# Designing a minibinder against the protease Prp

The target is the ribosomal processing cysteine protease Prp from Eubacteriales: MRNSRRTVPEIRGIRAVIEKRGETYLGFQTNGHAYFAPSGQDIVCAAVSMISIQTVNAIEALTTSAVTAEVKDGCLTCRLQTDSPEAQLLFKSYELGLNMILQEYGAQYIQIEYREV

The starting design is a minibinder of 90 residues: SSSRLIRRLLERMAEALRSVAERASGDPERDLEEAGERLREISRRNRRTRLPAAYLEDRAKVAVREGMDVVDALRDAASMAEIFREFLVD

In silico complex, binder last:
Amino acid sequence: MRNSRRTVPEIRGIRAVIEKRGETYLGFQTNGHAYFAPSGQDIVCAAVSMISIQTVNAIEALTTSAVTAEVKDGCLTCRLQTDSPEAQLLFKSYELGLNMILQEYGAQYIQIEYREV
Amino acid sequence: SSSRLIRRLLERMAEALRSVAERASGDPERDLEEAGERLREISRRNRRTRLPAAYLEDRAKVAVREGMDVVDALRDAASMAEIFREFLVD
């Protein structure tokens, strides 16, 4: 199938999945990298990645909750291990940040999905 | 002051990525591993840079997997580190 070394810009947007059980946030996954994008798609990729990273860091630094996070194969995954009201607020802030990016750039740059877990 | 340290560490990550790109061995797997090790070493200075380091390494690895030349992939990751510097400063 793929058999050559070629650089092809991806126009696909970032896919962000928020994982919930009912109204309780349990984590998220963000998937996709945008490369060599004169349209600013790399900026959207950076913005999504940074609010994701900052949310993990904030939960660890500011709350009693434990989280795990890893980056693998273009996917940043965050999973809540122990809950707290403060961590729930931080996940809500993460969701707000994603929606602000979506509002600013549009669905061709970012799509937000929800997954019941 | 913490913001200044994180910004400086991200600058060092960009510099390390460019340095590996400049001296690329012609073996992409080796070049990517050297880059990853340099990023992990820098990130030990501040835990808040651990995920940025992991992200930058993954970004370069995925780019090469998708067919990008490793020098270009490392330079792209360095540019992303510079963008992260702009976002992580308040």
């Amino acid at each position: 199938m793929r058999n050559s070394r070629r650089t092809v810009p991806e126009i696909r947007g970032i896919r962000a999945v928020i994982e919930k059980r009912g109204e309780t946030y349990l984590g998220f996954q963000t998937n996709g990298h945008a490369y060599f994008a004169p349209s600013g798609q790399d900026i959207v990729c950076a913005a999504v990645s940074m609010i994701s990273i900052q949310t993990v860091n904030a939960i660890e630094a500011l709350t009693t909750s434990a989280v795990t996070a890893e980056v693998k194969d273009g996917c940043l995954t965050c999973r809540l291990q122990t809950d707290s009201p403060e961590a729930q607020l931080l996940f809500k802030s993460y969701e707000l940040g994603l929606n602000m990016i979506l509002q600013e750039y549009g669905a061709q740059y970012i799509q937000i999905e929800y997954r019941e877990v | 002051s913490s913001s200044r340290l994180i910004r400086r560490l991200l600058e060092r990550m960009a510099e390390a990525l460019r340095s590996v790109a400049e001296r690329a061995s012609g073996d992409p797997e080796r070049d990517l591993e050297e880059a990853g090790e340099r990023l992990r070493e820098i990130s030990r200075r501040n835990r808040r840079t651990r995920l940025p380091a992991a992200y930058l390494e993954d970004r370069a690895k995925v780019a090469v997997r998708e067919g990008m030349d490793v020098v270009d992939a490392l330079r792209d990751a360095a540019s992303m580190a510079e963008i992260f510097r702009e976002f992580l400063v308040d």

The site on Prp includes a helical stretch from Asp42 to Ala61, strand residues Ala69, Val71 and Lys72, and loops carrying His33 to Phe36, Asp73 and Gly74. The binder meets it mainly with helices 3 and 4. Every structure here, and every gain, loss or lack of change, is a computed estimate rather than a measurement. Each mutant is made from the best design so far and compared with it.

## The target's loops and the start of its helix

The first mutation is D58E. Binder Asp58, in helix 3, hydrogen-bonds to target His33 and to the backbone of Asp73 and Gly74, while lying against Val71, Lys72 and the like-charged Asp73. The mutant is a far poorer predicted binder, and the starting design stays. No reliable complex emerges from the modelling. Glutamate keeps the charge but adds a methylene group, so these hydrogen bonds may depend on aspartate's shorter reach.

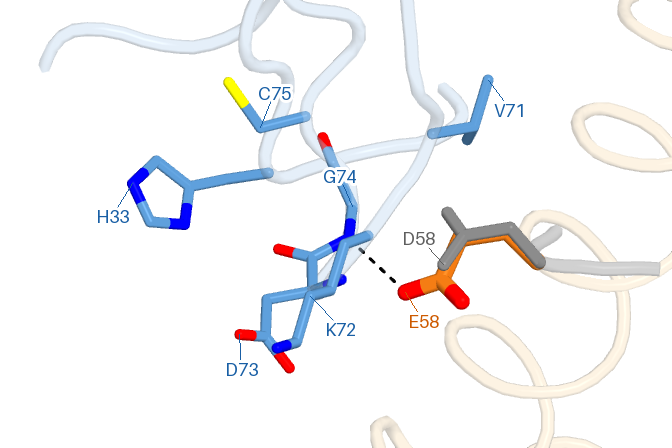
D58E beside target His33, Asp73 and Gly74, with the old side chain in gray, the new one in orange and target residues in blue. Only one of the repeated predictions is pictured each time, with dashes for its possible hydrogen bonds; the text counts only contacts that most of the models share.

In helix 4, I83L replaces an isoleucine resting on target Ala46. This mutant is a better predicted binder and becomes the best design so far. Leucine keeps Ala46 and also reaches target Asp42, while binder Met80 picks up target Cys45. Branching farther from the backbone probably lets it fit the target helix more closely.

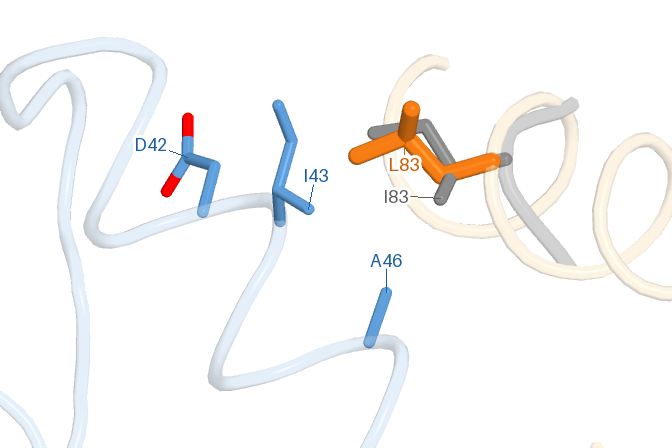
I83L with target Asp42, Ile43 and Ala46.

V62T puts a hydroxyl on a binder side chain that lies against target His33 and Asp73. Predicted binding is about the same, and valine is retained. Threonine only grazes those residues and Gly74, and binder Met68 leaves target Phe36, suggesting that close packing here is dispensable.

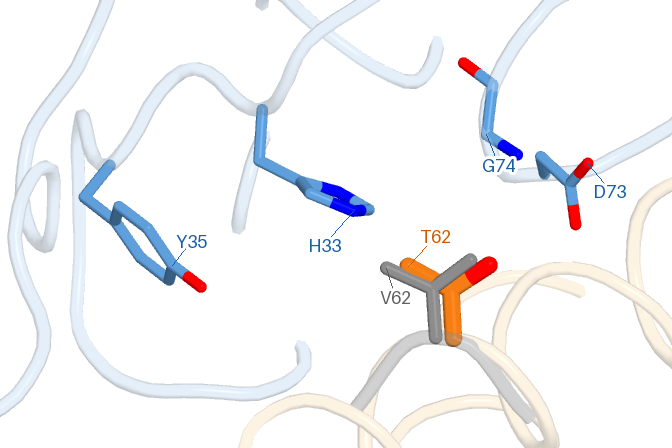
V62T with target His33, Asp73 and Gly74.

D72E lengthens a helix 4 aspartate that forms a salt bridge with target Arg6 and touches Phe36. The mutant is neither a better nor a poorer predicted binder, and is set aside. Glutamate makes no lasting target contact, so the salt bridge apparently contributes little.

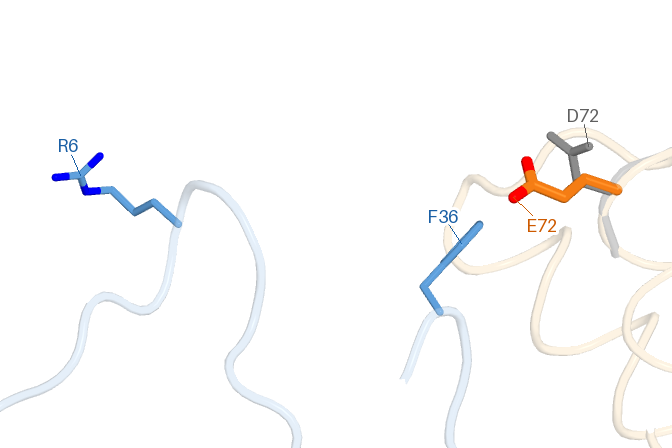
D72E with target Arg6 and Phe36.

## Along the target helix

Binder Pro52, in helix 3, touches target Ile53. The P52F mutant is a better predicted binder and is carried forward. Phenylalanine covers target Met50 as well as Ile53, plausibly burying more of this hydrophobic patch. Removing proline may also steady the binder helix.

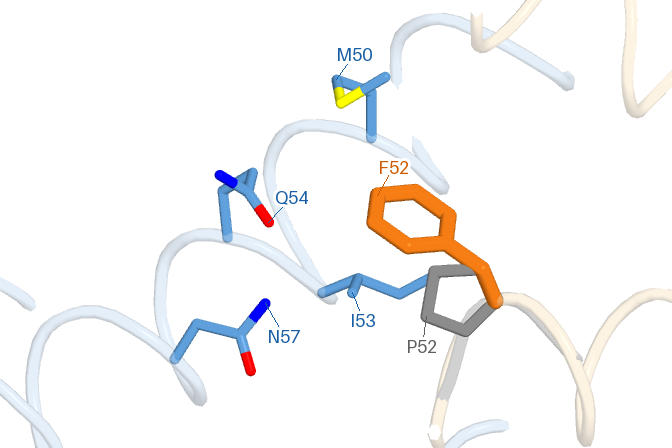
P52F with target Met50, Ile53 and Gln54.

R48G removes a side chain that lies on target Asn57 and Ala61, at a position whose backbone hydrogen-bonds to Asn57. Predicted binding hardly changes, and arginine stays. The hydrogen bond survives with glycine, which may explain why the side chain is not missed.

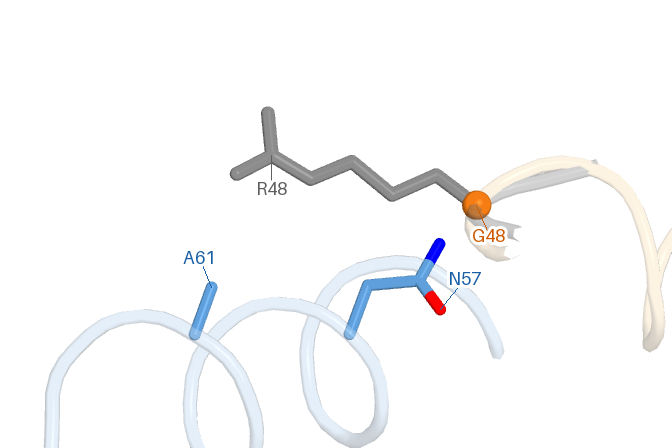
R48G with target Asn57 and Ala61.

In helix 1, I6Q changes an isoleucine with no persistent target contact. The result is an equivalent predicted binder, which is not adopted. Glutamine merely brushes target Gln54 and Asn57, probably too lightly to matter in this mutant.

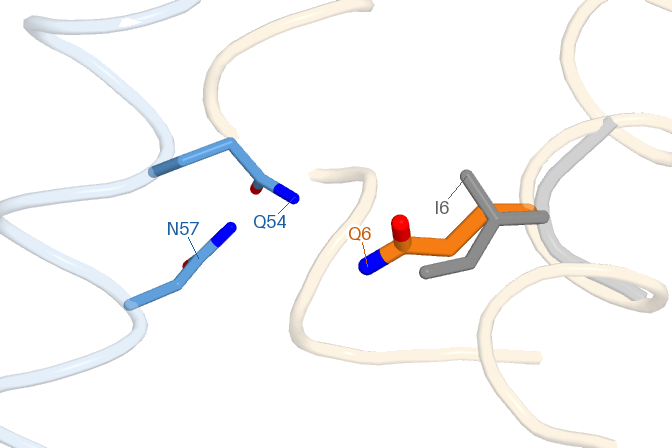
I6Q with target Gln54 and Asn57.

## The strand and neighbouring loops

The next mutant combines A54M, D58W and D72V. Binder Ala54 sits on target Val71, Asp58 bonds to target His33 and the Asp73–Gly74 backbone, and binder Asp72 now has no stable partner. It is a far poorer predicted binder and is discarded. The modelling cannot place it confidently on Prp. Losing Asp58 is a likely cause, given D58E, although methionine could also crowd the target strand and the mutations are not separated.

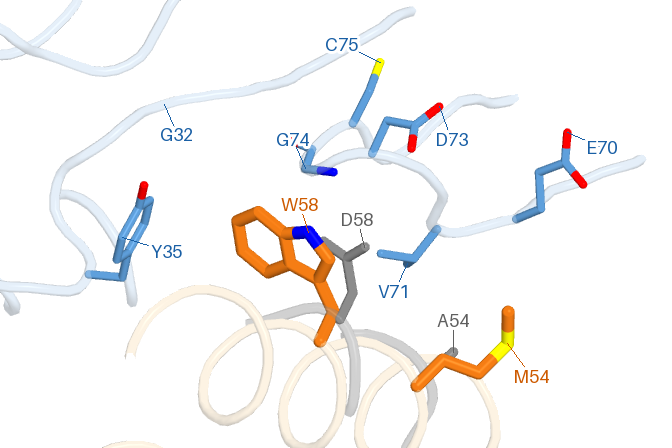
D58W and A54M with target Val71, Asp73 and Gly74.

M68E introduces a charge at a binder loop residue that contacts target Tyr35. The mutant is a comparable predicted binder, so methionine remains. Glutamate lies against target Phe36 instead, and binder Asp58 loses its hydrogen bond to target His33. That particular bond therefore seems unlikely to account for all of the importance of Asp58.

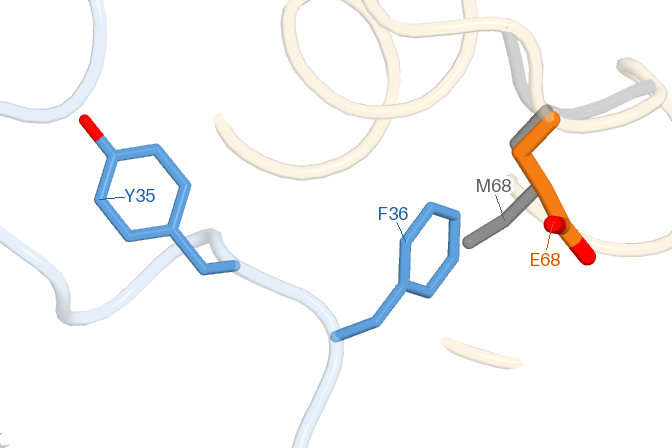
M68E with target Tyr35 and Phe36.

Binder Ala63 also touches target Tyr35, and A63F greatly enlarges it. Predicted binding stays level, and alanine is kept. The ring contacts target Pro9 and His33 in place of Tyr35, and binder Met68 also reaches Pro9. The new packing may simply offset the old.

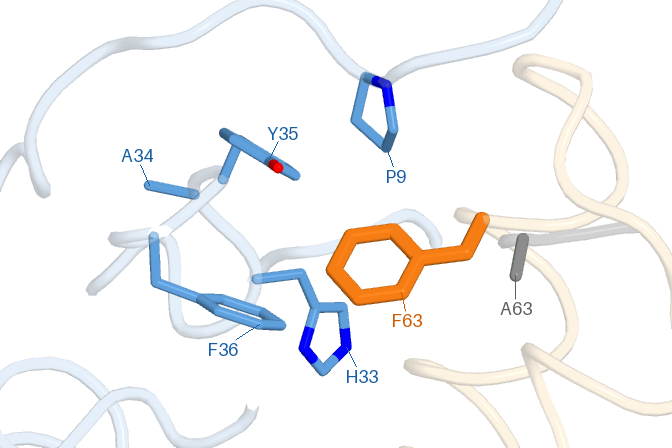
A63F with target Pro9, His33 and Tyr35.

## Around target Glu60 and Ser49

R47N replaces a helix 3 arginine that forms a salt bridge with target Glu60. The mutant is a similar predicted binder and is not retained. The shorter, neutral asparagine scarcely reaches Glu60, suggesting that the charge pair adds little.

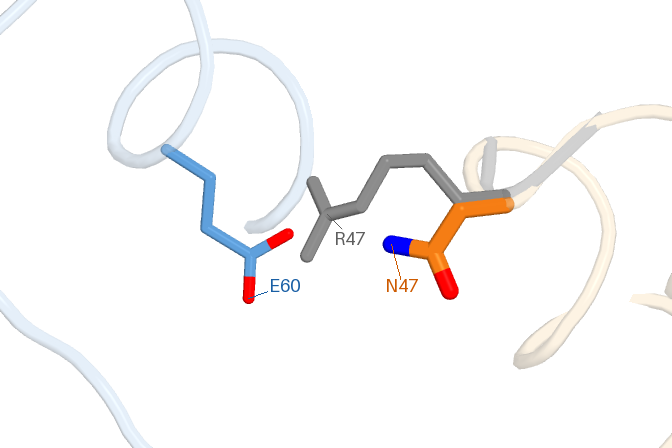
R47N with target Glu60.

R47Y exchanges the same salt-bridging arginine for an aromatic residue. Again predicted binding is essentially unchanged, and arginine stays. Tyrosine only skims target Glu60. Both results fit an exposed position, where water would weaken a salt bridge.

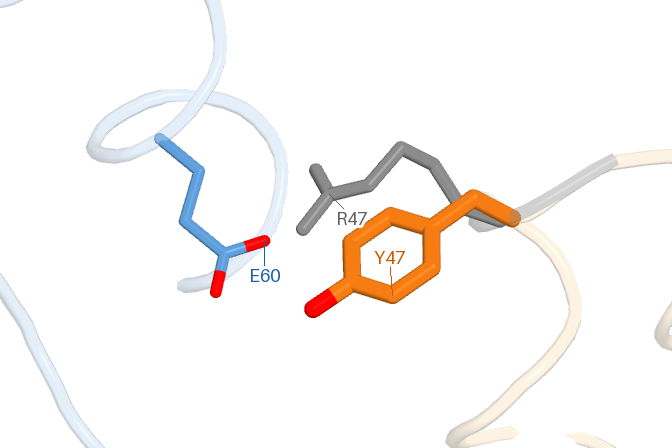
R47Y with target Glu60.

L51H, Y55F and F87V are made together. Binder Leu51 nestles against target Ile53, Val56 and Ala69; Tyr55 touches and hydrogen-bonds to target His33 and Ser49; and Phe87 covers target Ala46, Ala47 and Met50. This mutant is a poorer predicted binder and is dropped. Histidine loses Val56, phenylalanine keeps the packing but lacks the hydrogen-bonding hydroxyl, and valine reaches only Met50. Any of these losses could contribute.

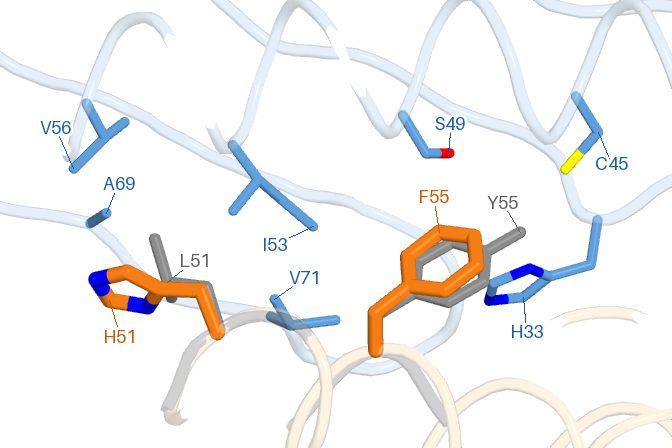
Y55F and L51H with target His33, Ser49, Ile53, Val56 and Ala69.

R50E reverses the charge of another binder arginine paired with target Glu60. The mutant is no better or poorer as a predicted binder, and is left behind. Glutamate has no regular contact with the target, so it can presumably point into solvent and avoid repulsion.

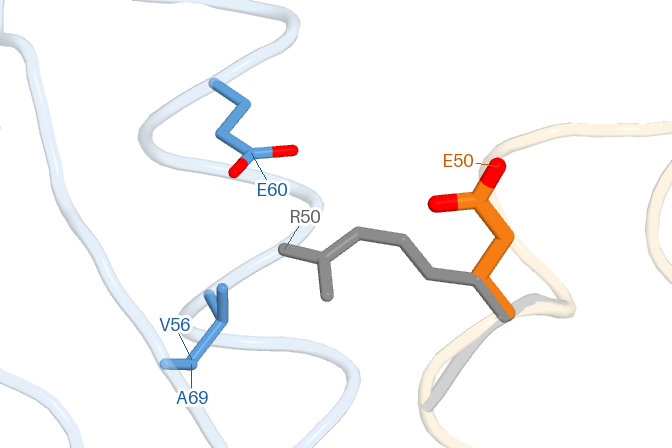
R50E with target Glu60.

## The face around target Met50 and Ile53

Another mutant carries F52H, D72E and F84L. Binder Phe52 lies on target Met50 and Ile53, Asp72 has no consistent contact, and Phe84 meets target Ala46, Ser49 and Met50. Predicted binding is much the same, leaving the best design so far in place. Histidine keeps only Ile53, glutamate grazes target Phe36, and leucine gives up Ser49. Each change could be harmless, or a gain could mask a loss.

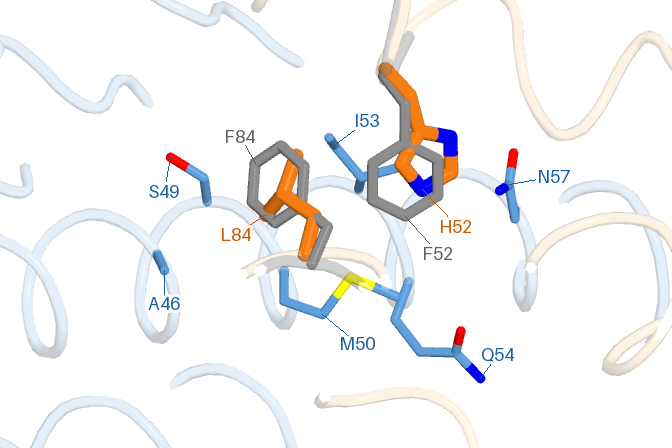
F84L and F52H with target Ala46, Ser49, Met50 and Ile53.

F84L is next combined with I6Q and V89P. Binder Phe84 again starts on target Ala46, Ser49 and Met50, while neither Ile6 nor the loop residue Val89 holds a target contact. The mutant is a better predicted binder, and all three mutations are carried forward. Binder Gln6 now hydrogen-bonds to target Gln54, Leu84 rests on target Ala46 and Met50, and Pro89 stays clear of Prp. Since I6Q alone was neutral, a smaller residue at 84 might let the binder settle and form that bond, but no single mutation can be credited.

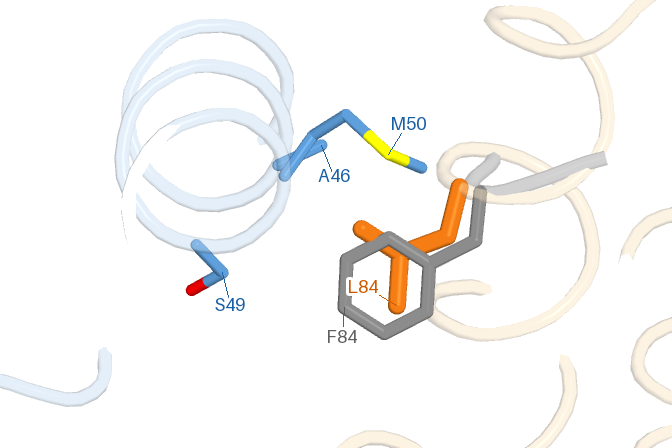
F84L with target Ala46, Ser49 and Met50.

F52P, L83I and L84F restore three starting residues. Beforehand, binder Phe52 spans target Met50, Ile53 and Gln54, Leu83 touches target Asp42 and Ala46, and Leu84 touches Ala46 and Met50. The mutant is a far poorer predicted binder and is rejected. Proline retains only Ile53 and isoleucine only Ala46, although phenylalanine regains Ser49. Binder Gln6 loses its bond to target Gln54, and binder Arg59 loses its packing and backbone hydrogen bond with target Tyr35. This agrees with the earlier gains at 52 and 83, and suggests that packing here helps position distant contacts.

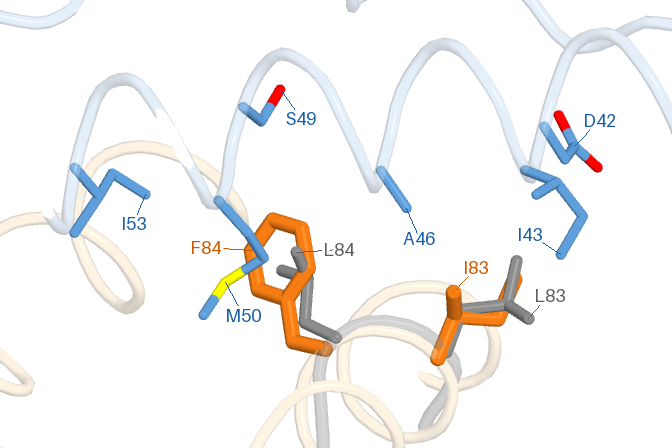
L84F and L83I with target Asp42, Ala46, Ser49 and Met50.

L51K, A54V and F87Y alter the binder leucine on target Ile53, Val56 and Ala69, the alanine on Val71, and the phenylalanine on Ala46, Ala47 and Met50. The combination is a poorer predicted binder and is not kept. Lysine loses Ala69 but gains a hydrogen bond to target Asn57 and a salt bridge with Glu60. Valine and tyrosine keep their predecessors' partners. Binder Tyr55 gains target Ile53, and binder Arg65 packs against target Asp73 while Asp58 ceases to. Placing a charge on a hydrophobic patch may cost more than the polar contacts repay, though the other mutations could share responsibility.

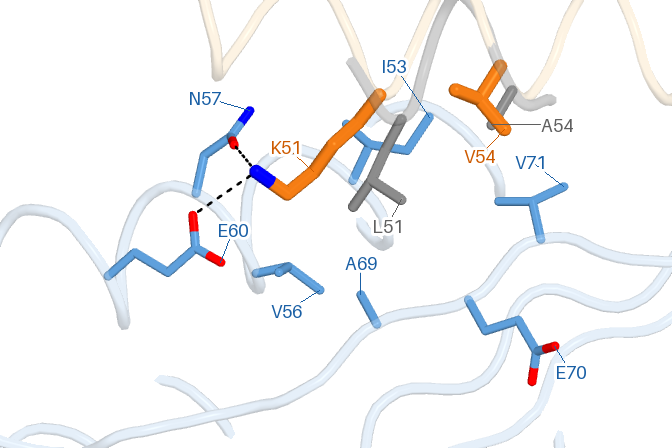
L51K and A54V with target Ile53, Val56, Asn57, Glu60 and Val71.

## What Prp asks of a binder

The best design overall carries I6Q, P52F, I83L, F84L and V89P. It is a far better predicted binder than the starting design, with a confidently modelled interface.

Its sequence is: SSSRLQRRLLERMAEALRSVAERASGDPERDLEEAGERLREISRRNRRTRLFAAYLEDRAKVAVREGMDVVDALRDAASMAELLREFLPD

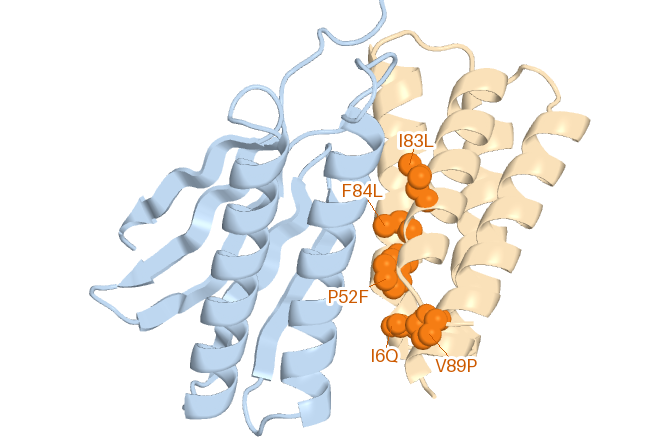
The final complex, with the target in pale blue, the binder in pale orange and side chains that differ from the start as orange spheres.

The predictions favor well-fitted hydrophobic side chains along the target helix. The clearest cases are phenylalanine at binder position 52, over target Met50 and Ile53, and leucine at 83, beside target Asp42 and Ala46. Binder Leu51, Leu84 and Phe87 extend this surface, although their mutations are tested only in combinations.

At the target loops, the predictions favor aspartate at binder position 58, short enough to fit against the Asp73–Gly74 backbone. Less directly, they support keeping binder Ala54 against target Val71, Tyr55 bonded to target Ser49, and Gln6 bonded to target Gln54 alongside Leu84 and Pro89.

Binder positions 47, 48, 50, 62, 63, 68 and 72 tolerate the single mutations tried, and salt bridges to target Glu60 appear to offer little. The predictions argue against lengthening or enlarging binder Asp58, against returning to proline at 52 and isoleucine at 83, and, more tentatively, against polar or charged side chains at 51.